Scientist: How does a binder cover a surface that mixes exposed hydrophobic side chains with charged ones? That is the problem posed by this Streptomyces GGDEF domain-containing protein.

The target is: MTDLITTALAAASALGWVVHGLWMARRLNTARLDPLTGLATRHAFTVRARRVLRRREMSVLLLDLDGFKDVNDTYGHAAGDLLLAAVGQRLHSWCVEHGGFAGRLGGDEFAAVAAMDTDAAHDLSHALRNTPIDVGQAVLVPRISLGICLPHHRPTAPLAERLHAADQAMYAAKTLGTRWRLASEHTTHPSAAGRRAGRPGTHAALSR

The starting minibinder is: GKKEKFKKFKAGLKNMLGIEPKMPEPDKEDKMIMYKYLGERLKESKNPLEKKTIREVLEDALKRTKDPEEIATIKEALR

Folding the sequences together gives this model.
């Protein structure tokens, strides 16, 4: 073969791989799925949740895995990844059954939007915890803290305010050891400091 | 090997039941979930080493608890 033919074949192959790679990257960006759990990423969840809440009054949930660092430290990161994947899959299945969807906000934190009432909170907690998860080196009952903002807790409020209410409830559930809690109802004069006193960390960036 | 896998499995179960904890102490609800799961797994397992391991962990848990509800659940799991 001449050097010209060899160069043309190499260039065509390289272009083919670049085009394939760009196409794959666009698929992943537009899908916006967390590769570990298959849930929506933080950004994808936020965009979809804002859109849904403009049209429907849905519950907003936040979920945290208690002691997730201890799982990683004790059993390794592969065990922690299996725990995240299993919890994420259970949350996904539950949300689909309740007209909703879920996202992984990062680390061991999850969010969801779903049709839900007080009785459904027990059912969700049970669905996440009732079957231990085999993580290879251990079998674990997921330890969770779940905060729930029902539609009437913040009527017509934007996503950011509903997430803040769910965060405060999630923090209370963690502190009290109750697995889940409902958001408190607003008064006519809610403290601005109270809204900031919650754990505004990773999900505060989701507001707006 | 298989023996090392079951040694780690046993240690993980003891941790989750608060027998040899490496993590925050499990509450009663966590332990009750594990007792029921282990009872089902004991009945379904075809592996004699797994069955022996589960039985040993449940028997150790039975000796440690004074809670009547835990005792009843562990005895049912061992039945």
């Amino acid at each position: 073969m001449t050097d010209l033919i060899t160069t043309a074949l190499a260039a065509a192959s390289a272009l083919g791989w670049v085009v394939h790679g760009l196409w794959m990257a666009r698929r992943l960006n537009t899908a916006r799925l967390d590769p570990l759990t298959g849930l929506a990423t933080r950004h994808a969840f936020t965009v979809r949740a804002r859109r849904v809440l403009r049209r429907r009054e849905m519950s907003v949930l936040l979920l945290d895995l208690d002691g997730f660092k201890d799982v990683n430290d004790t059993y390794g990161h592969a065990a922690g990844d299996l725990l995240l994947a299993a919890v994420g899959q259970r949350l996904h299945s539950w949300c689909v059954e309740h007209g909703g969807f879920a996202g992984r906000l990062g680390g061991d934190e999850f969010a969801a939007v779903a049709a839900m009432d007080t009785d459904a909170a027990h059912d969700l907690s049970h669905a996440l915890r009732n079957t231990p998860i085999d993580v290879g080196q251990a079998v674990l009952v997921p330890r969770i803290s779940l905060g729930i903002c029902l539609p009437h807790h913040r009527p017509t409020a934007p996503l950011a305010e509903r997430l803040h209410a769910a965060d405060q409830a999630m923090y209370a559930a963690k502190t009290l050891g109750t697995r889940w809690r409902l958001a408190s109802e607003h008064t006519t004069h809610p403290s601005a400091a109270g809204r900031r006193a919650g754990r505004p960390g990773t999900h505060a960036a989701l507001s707006r | 090997g298989k023996k090392e896998k079951f040694k780690k499995f046993k240690a993980g179960l003891k941790n989750m039941l608060g027998i040899e904890p490496k993590m925050p102490e499990p509450d009663k609800e966590d332990k009750m979930i594990m007792y029921k799961y282990l009872g089902e797994r004991l009945k379904e397992s075809k592996n004699p080493l797994e069955k022996k391991t589960i039985r040993e962990v449940l028997e150790d848990a039975l000796k440690r608890t004074k809670d009547p509800e835990e005792i009843a659940t562990i005895k049912e799991a061992l039945r």

Colleague: It needs both shape and charge to match, here using two helices and the loop between them. Every structure and binding outcome we discuss is computed, not measured.

Scientist: The binder's loop residue Asp27 forms a salt bridge with target Arg179. Quick check on D27E: gain, loss, or wash?

Colleague: A predicted wash. The longer glutamate keeps that bridge, though some contacts elsewhere drop away. The working design keeps Asp27.

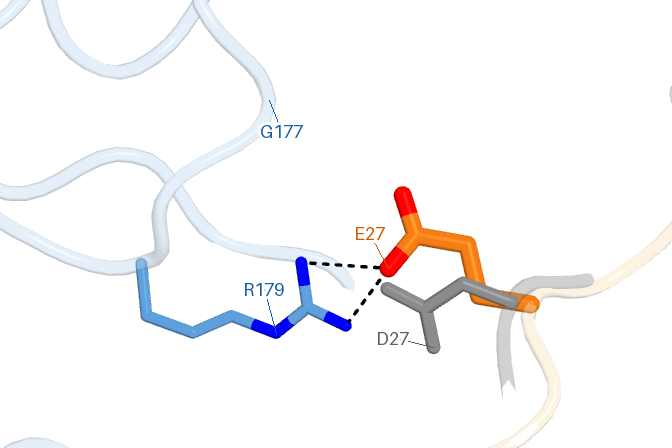
D27E beside target Gly177 and Arg179, with the old side chain gray, the new one orange and target residues blue. Each close-up shows one of several predicted models, with close polar atoms joined by dashes; the discussion ignores those that don't recur across predictions.

Scientist: Met16, in the binder's first helix, rests against target Leu140 and Val141. Does M16Q push affinity up or down?

Colleague: Far up, in the prediction. Glutamine still meets Leu140 and hydrogen-bonds to target Tyr75, while binder Leu13 reaches target Val139. A polar tip probably suits this spot. This mutant becomes the working design.

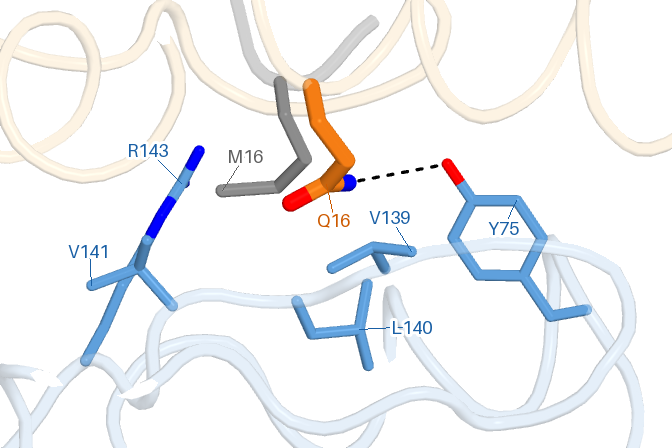
M16Q among target Tyr75, Leu140 and Val141.

Scientist: Glu29, in the binder's second helix, pairs with target Arg129 and Arg179. Before I order E29D, does it hurt?

Colleague: Yes, predicted binding suffers. Aspartate only grazes Arg129, apparently too short to form either bridge.

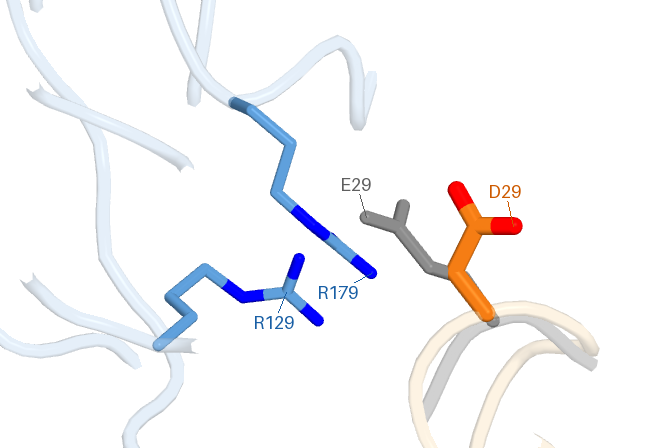
E29D near target Arg129 and Arg179.

Scientist: Binder Lys8, in the first helix, brushes target Gln137. Does K8R tend to improve or spoil binding?

Colleague: It is expected to spoil it. Arginine makes the same glancing contact. The cost may be indirect: binder Leu13 leaves target Val139, and binder Arg41 loses its bridge to target Asp134.

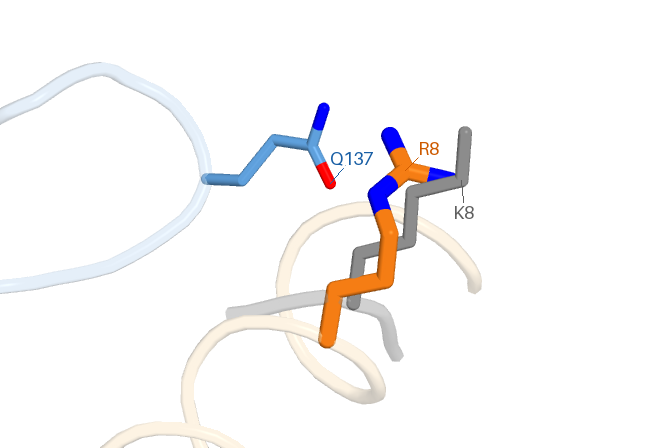
K8R beside target Gln137.

Scientist: Tyr37, in the binder's second helix, lies against target Pro132 and Val139. Does Y37W retain, exceed, or fall short of the working design's binding?

Colleague: It falls short, as modelled. Tryptophan keeps both partners, but its bulk may shift the binder, whose Gln16 loses the bond to target Tyr75.

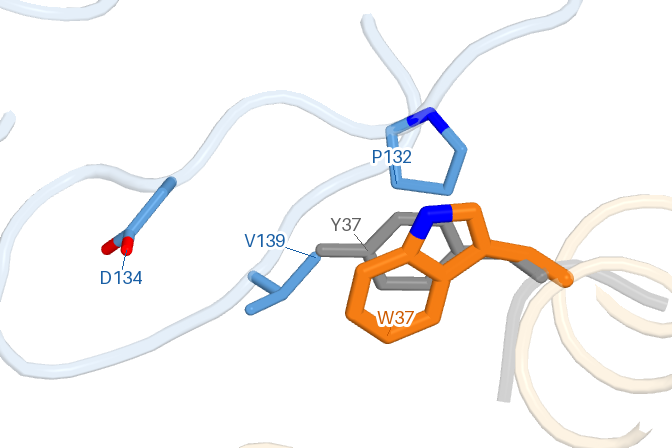
Y37W with target Pro132, Asp134 and Val139.

Scientist: At that same tyrosine, describe the predicted consequence of Y37L.

Colleague: Decline, and a steep one. No reliable binding arrangement emerges. Since tryptophan also does worse, this patch seems to favor a ring of tyrosine's size.

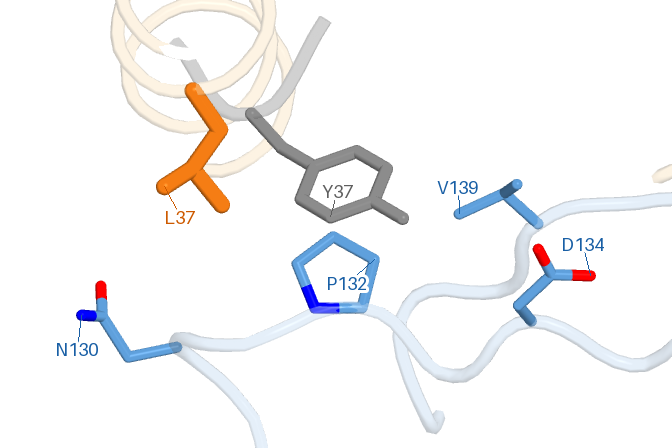
Y37L overlaid on the earlier pose, near target Pro132 and Val139.

Scientist: Binder Leu13, in the first helix, touches target Val139. Is L13I a gain, loss, or wash?

Colleague: A large predicted loss. Isoleucine makes no lasting target contact, and the binder's polar links to target Tyr75 and Asp134, from Gln16 and Arg41, disappear. Branching nearer the backbone may fit poorly here.

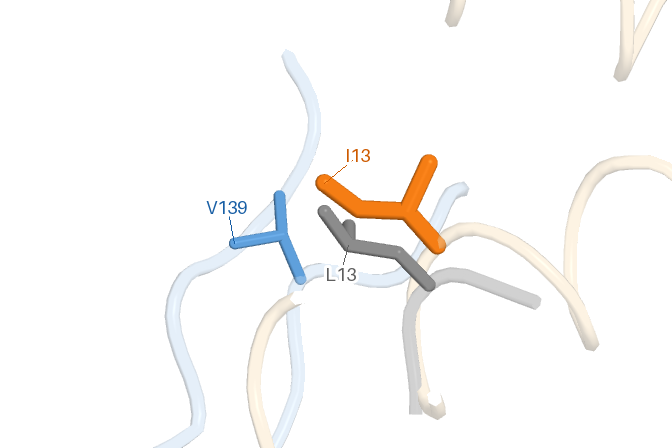
L13I beside target Val139.

Scientist: Would L13F, offering that valine a ring, move affinity up or down?

Colleague: Well down, by the computation. Phenylalanine reaches Val139, but the same polar links disappear, and binder Met34 leaves that valine. Leucine's shape seems to matter beyond its hydrophobicity.

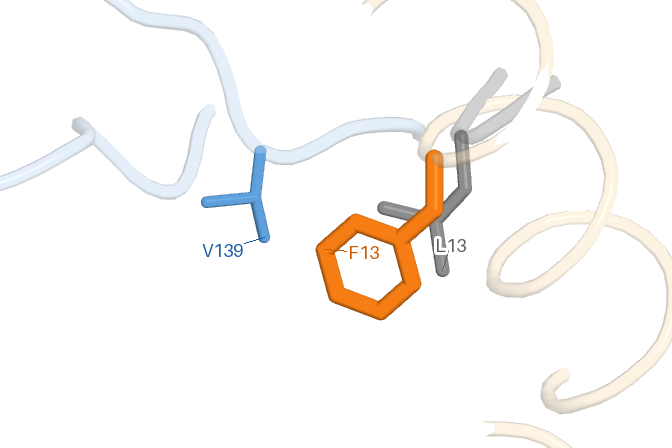
L13F beside target Val139.

Scientist: Back to binder Glu29 and its two target arginines. Would E29Q hurt?

Colleague: Yes, predicted binding suffers badly. Glutamine only skims Arg129 and Arg179. It has glutamate's length without its charge, so both properties appear necessary.

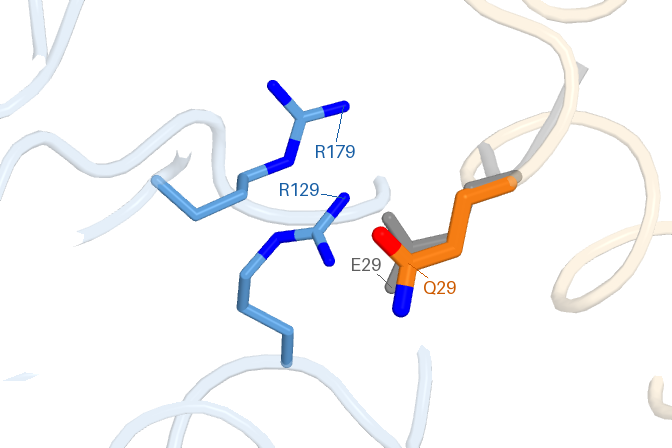
E29Q near target Arg129 and Arg179.

Scientist: Binder Glu25, in the loop, is in marginal contact with target Arg143. Does E25P improve or spoil things?

Colleague: It improves predicted binding. Proline is just as marginal, so contacts don't explain the gain; it may stiffen the loop in a useful shape. The swap joins M16Q in the working design.

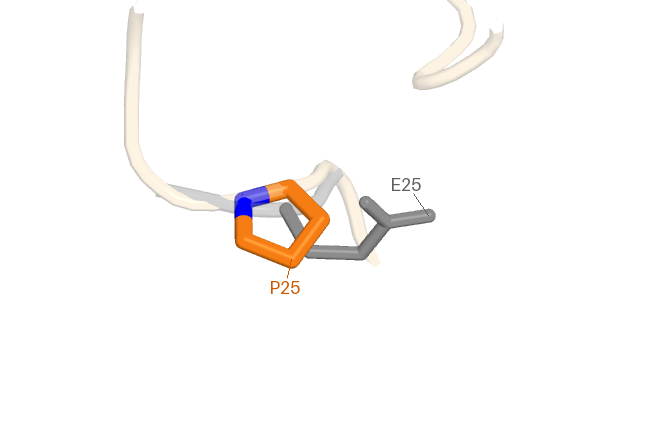
E25P, with no target residue close enough to draw.

Scientist: Binder Ile33, in the second helix, nestles among target Arg129, Asn130, Pro132 and Val141. Does I33A match, exceed, or fall short of the working design?

Colleague: It falls far short in the prediction, with no dependable placement on the target. Alanine probably leaves a gap where isoleucine fills the interface.

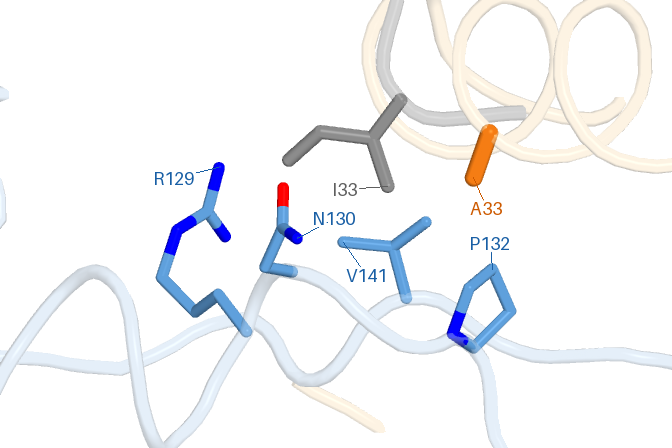
I33A overlaid on the earlier pose, among target Arg129, Asn130, Pro132 and Val141.

Scientist: The binder's loop residue Met23 lies along target Asp70, Val71, Thr74 and Tyr75. Your brief verdict on M23Y?

Colleague: A sharp predicted decline. Tyrosine keeps Asp70 and meets target Arg143, but leaves the other partners. A rigid ring probably cannot follow this target helix as flexible methionine does.

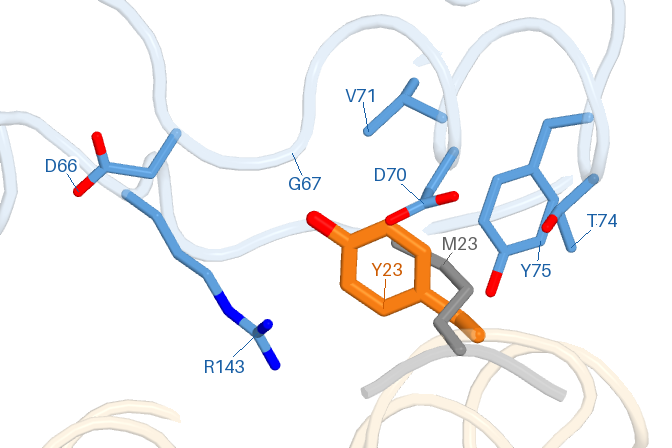
M23Y with target Asp70, Val71, Thr74, Tyr75 and Arg143.

Scientist: Binder Pro26, also in the loop, grazes target Arg143. P26L: gain, loss, or wash?

Colleague: A predicted loss. Leucine reaches target Val141, but the first helix's contacts rearrange, gaining target Gln137 while binder Leu13 and Gln16 lose target Val139 and Tyr75, respectively. Proline may hold the loop in register.

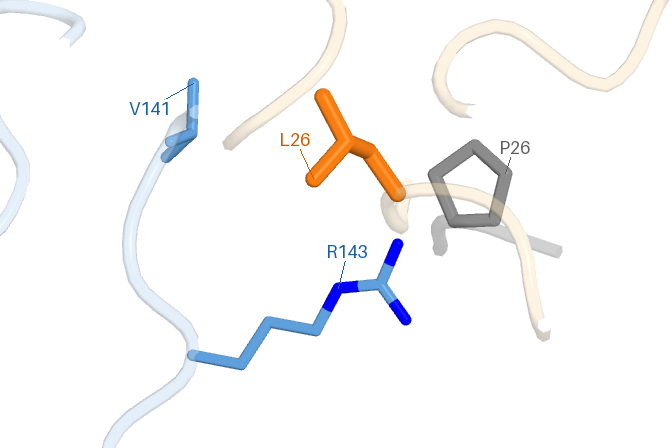
P26L near target Val141 and Arg143.

Scientist: Binder Glu29 now bridges to target Arg129. Does E29P send affinity up or down?

Colleague: Far down, as modelled, and where the mutant sits is uncertain. Proline removes the charge and may also distort the helix.

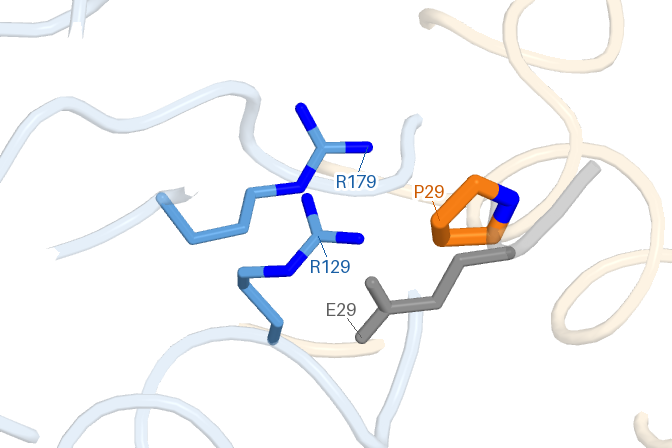
E29P overlaid on the earlier pose, near target Arg129 and Arg179.

Scientist: Gly12, in the binder's first helix, lightly touches target Tyr75 and Gln137. Before G12Y goes on the order sheet, does it hurt?

Colleague: Yes, severely, according to the prediction. No convincing complex forms, probably because there is no room for a ring where the helix passes the target.

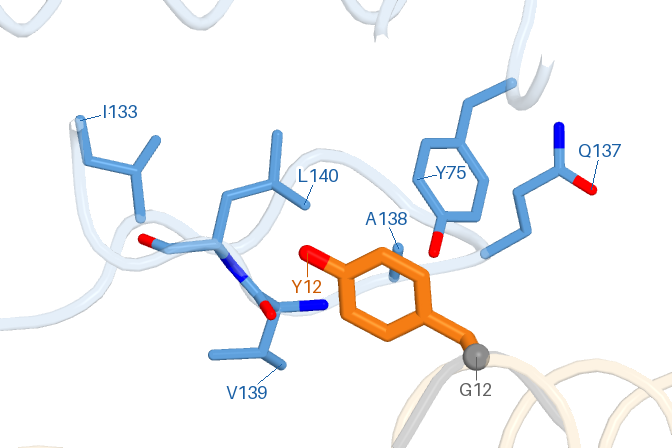
G12Y overlaid on the earlier pose, near target Tyr75, Gln137 and Leu140.

Scientist: Binder Gln16 hydrogen-bonds to target Tyr75 and touches target Leu140. Does Q16W improve or spoil binding?

Colleague: It is expected to spoil it greatly. Tryptophan covers target Leu140 and Val141, with a backbone hydrogen bond to Tyr75, but binder Leu13 and Met23 lose contacts. As with methionine, more hydrophobic packing seems no substitute for glutamine's slim polar side chain.

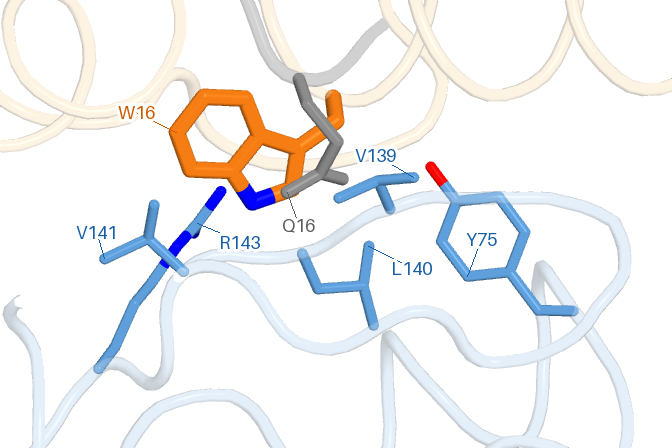
Q16W among target Tyr75, Leu140 and Val141.

Scientist: Its helix neighbor, binder Asn15, also hydrogen-bonds to target Tyr75. Does N15D retain, exceed, or fall short of the working design's binding?

Colleague: It exceeds it, in the prediction. Aspartate keeps the bond, perhaps as a stronger acceptor, while binder Gln16 loses its own. Binder Lys22 and Pro24 settle against target Thr74 and Asp70. The swap is kept.

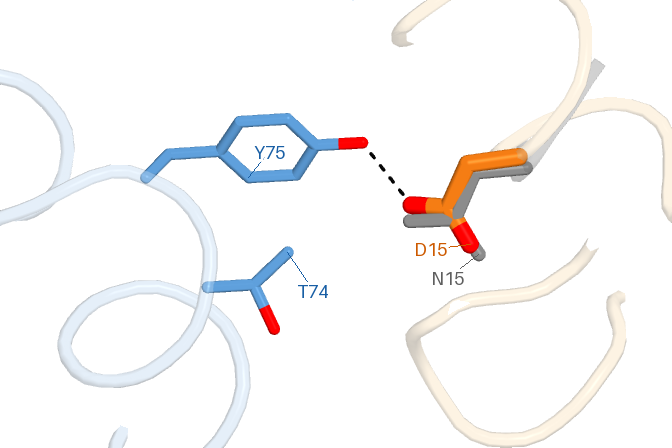
N15D beside target Thr74 and Tyr75.

Scientist: Which design comes out best overall?

Colleague: M16Q+E25P+N15D, predicted to bind far better than the start, with a confidently modelled interface.

Its sequence is: GKKEKFKKFKAGLKDQLGIEPKMPPPDKEDKMIMYKYLGERLKESKNPLEKKTIREVLEDALKRTKDPEEIATIKEALR

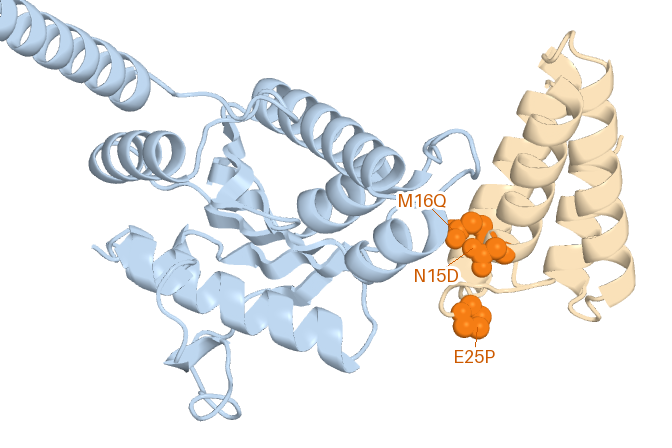
The final complex, with the target pale blue, the binder pale orange and side chains changed from the start as orange spheres.

Scientist: So what does this target want from a binder?

Colleague: The predictions favor closely fitted hydrophobic side chains over target Pro132, Val139 and Val141, supplied by binder Phe9, Leu13, Ile33, Met34 and Tyr37. Flexible binder Met23 suits the target helix around Val71.

They also favor acids facing target Arg129 and Arg179: binder Asp27, Glu29 and Asp30. Position 27 tolerates either acid, whereas 29 appears to need glutamate's reach and charge. Binder Arg41 adds a bridge to target Asp134. Near target Tyr75, the preferred binder residues are polar Asp15 and Gln16, and the loop does best with prolines at 25 and 26.

On the binder, the predictions argue against large rings at 12, 13, 16 and 23, shrinking Ile33, reshaping Leu13 or Tyr37, and arginine at 8. Even a swap that keeps or adds a local contact can cost others across the interface.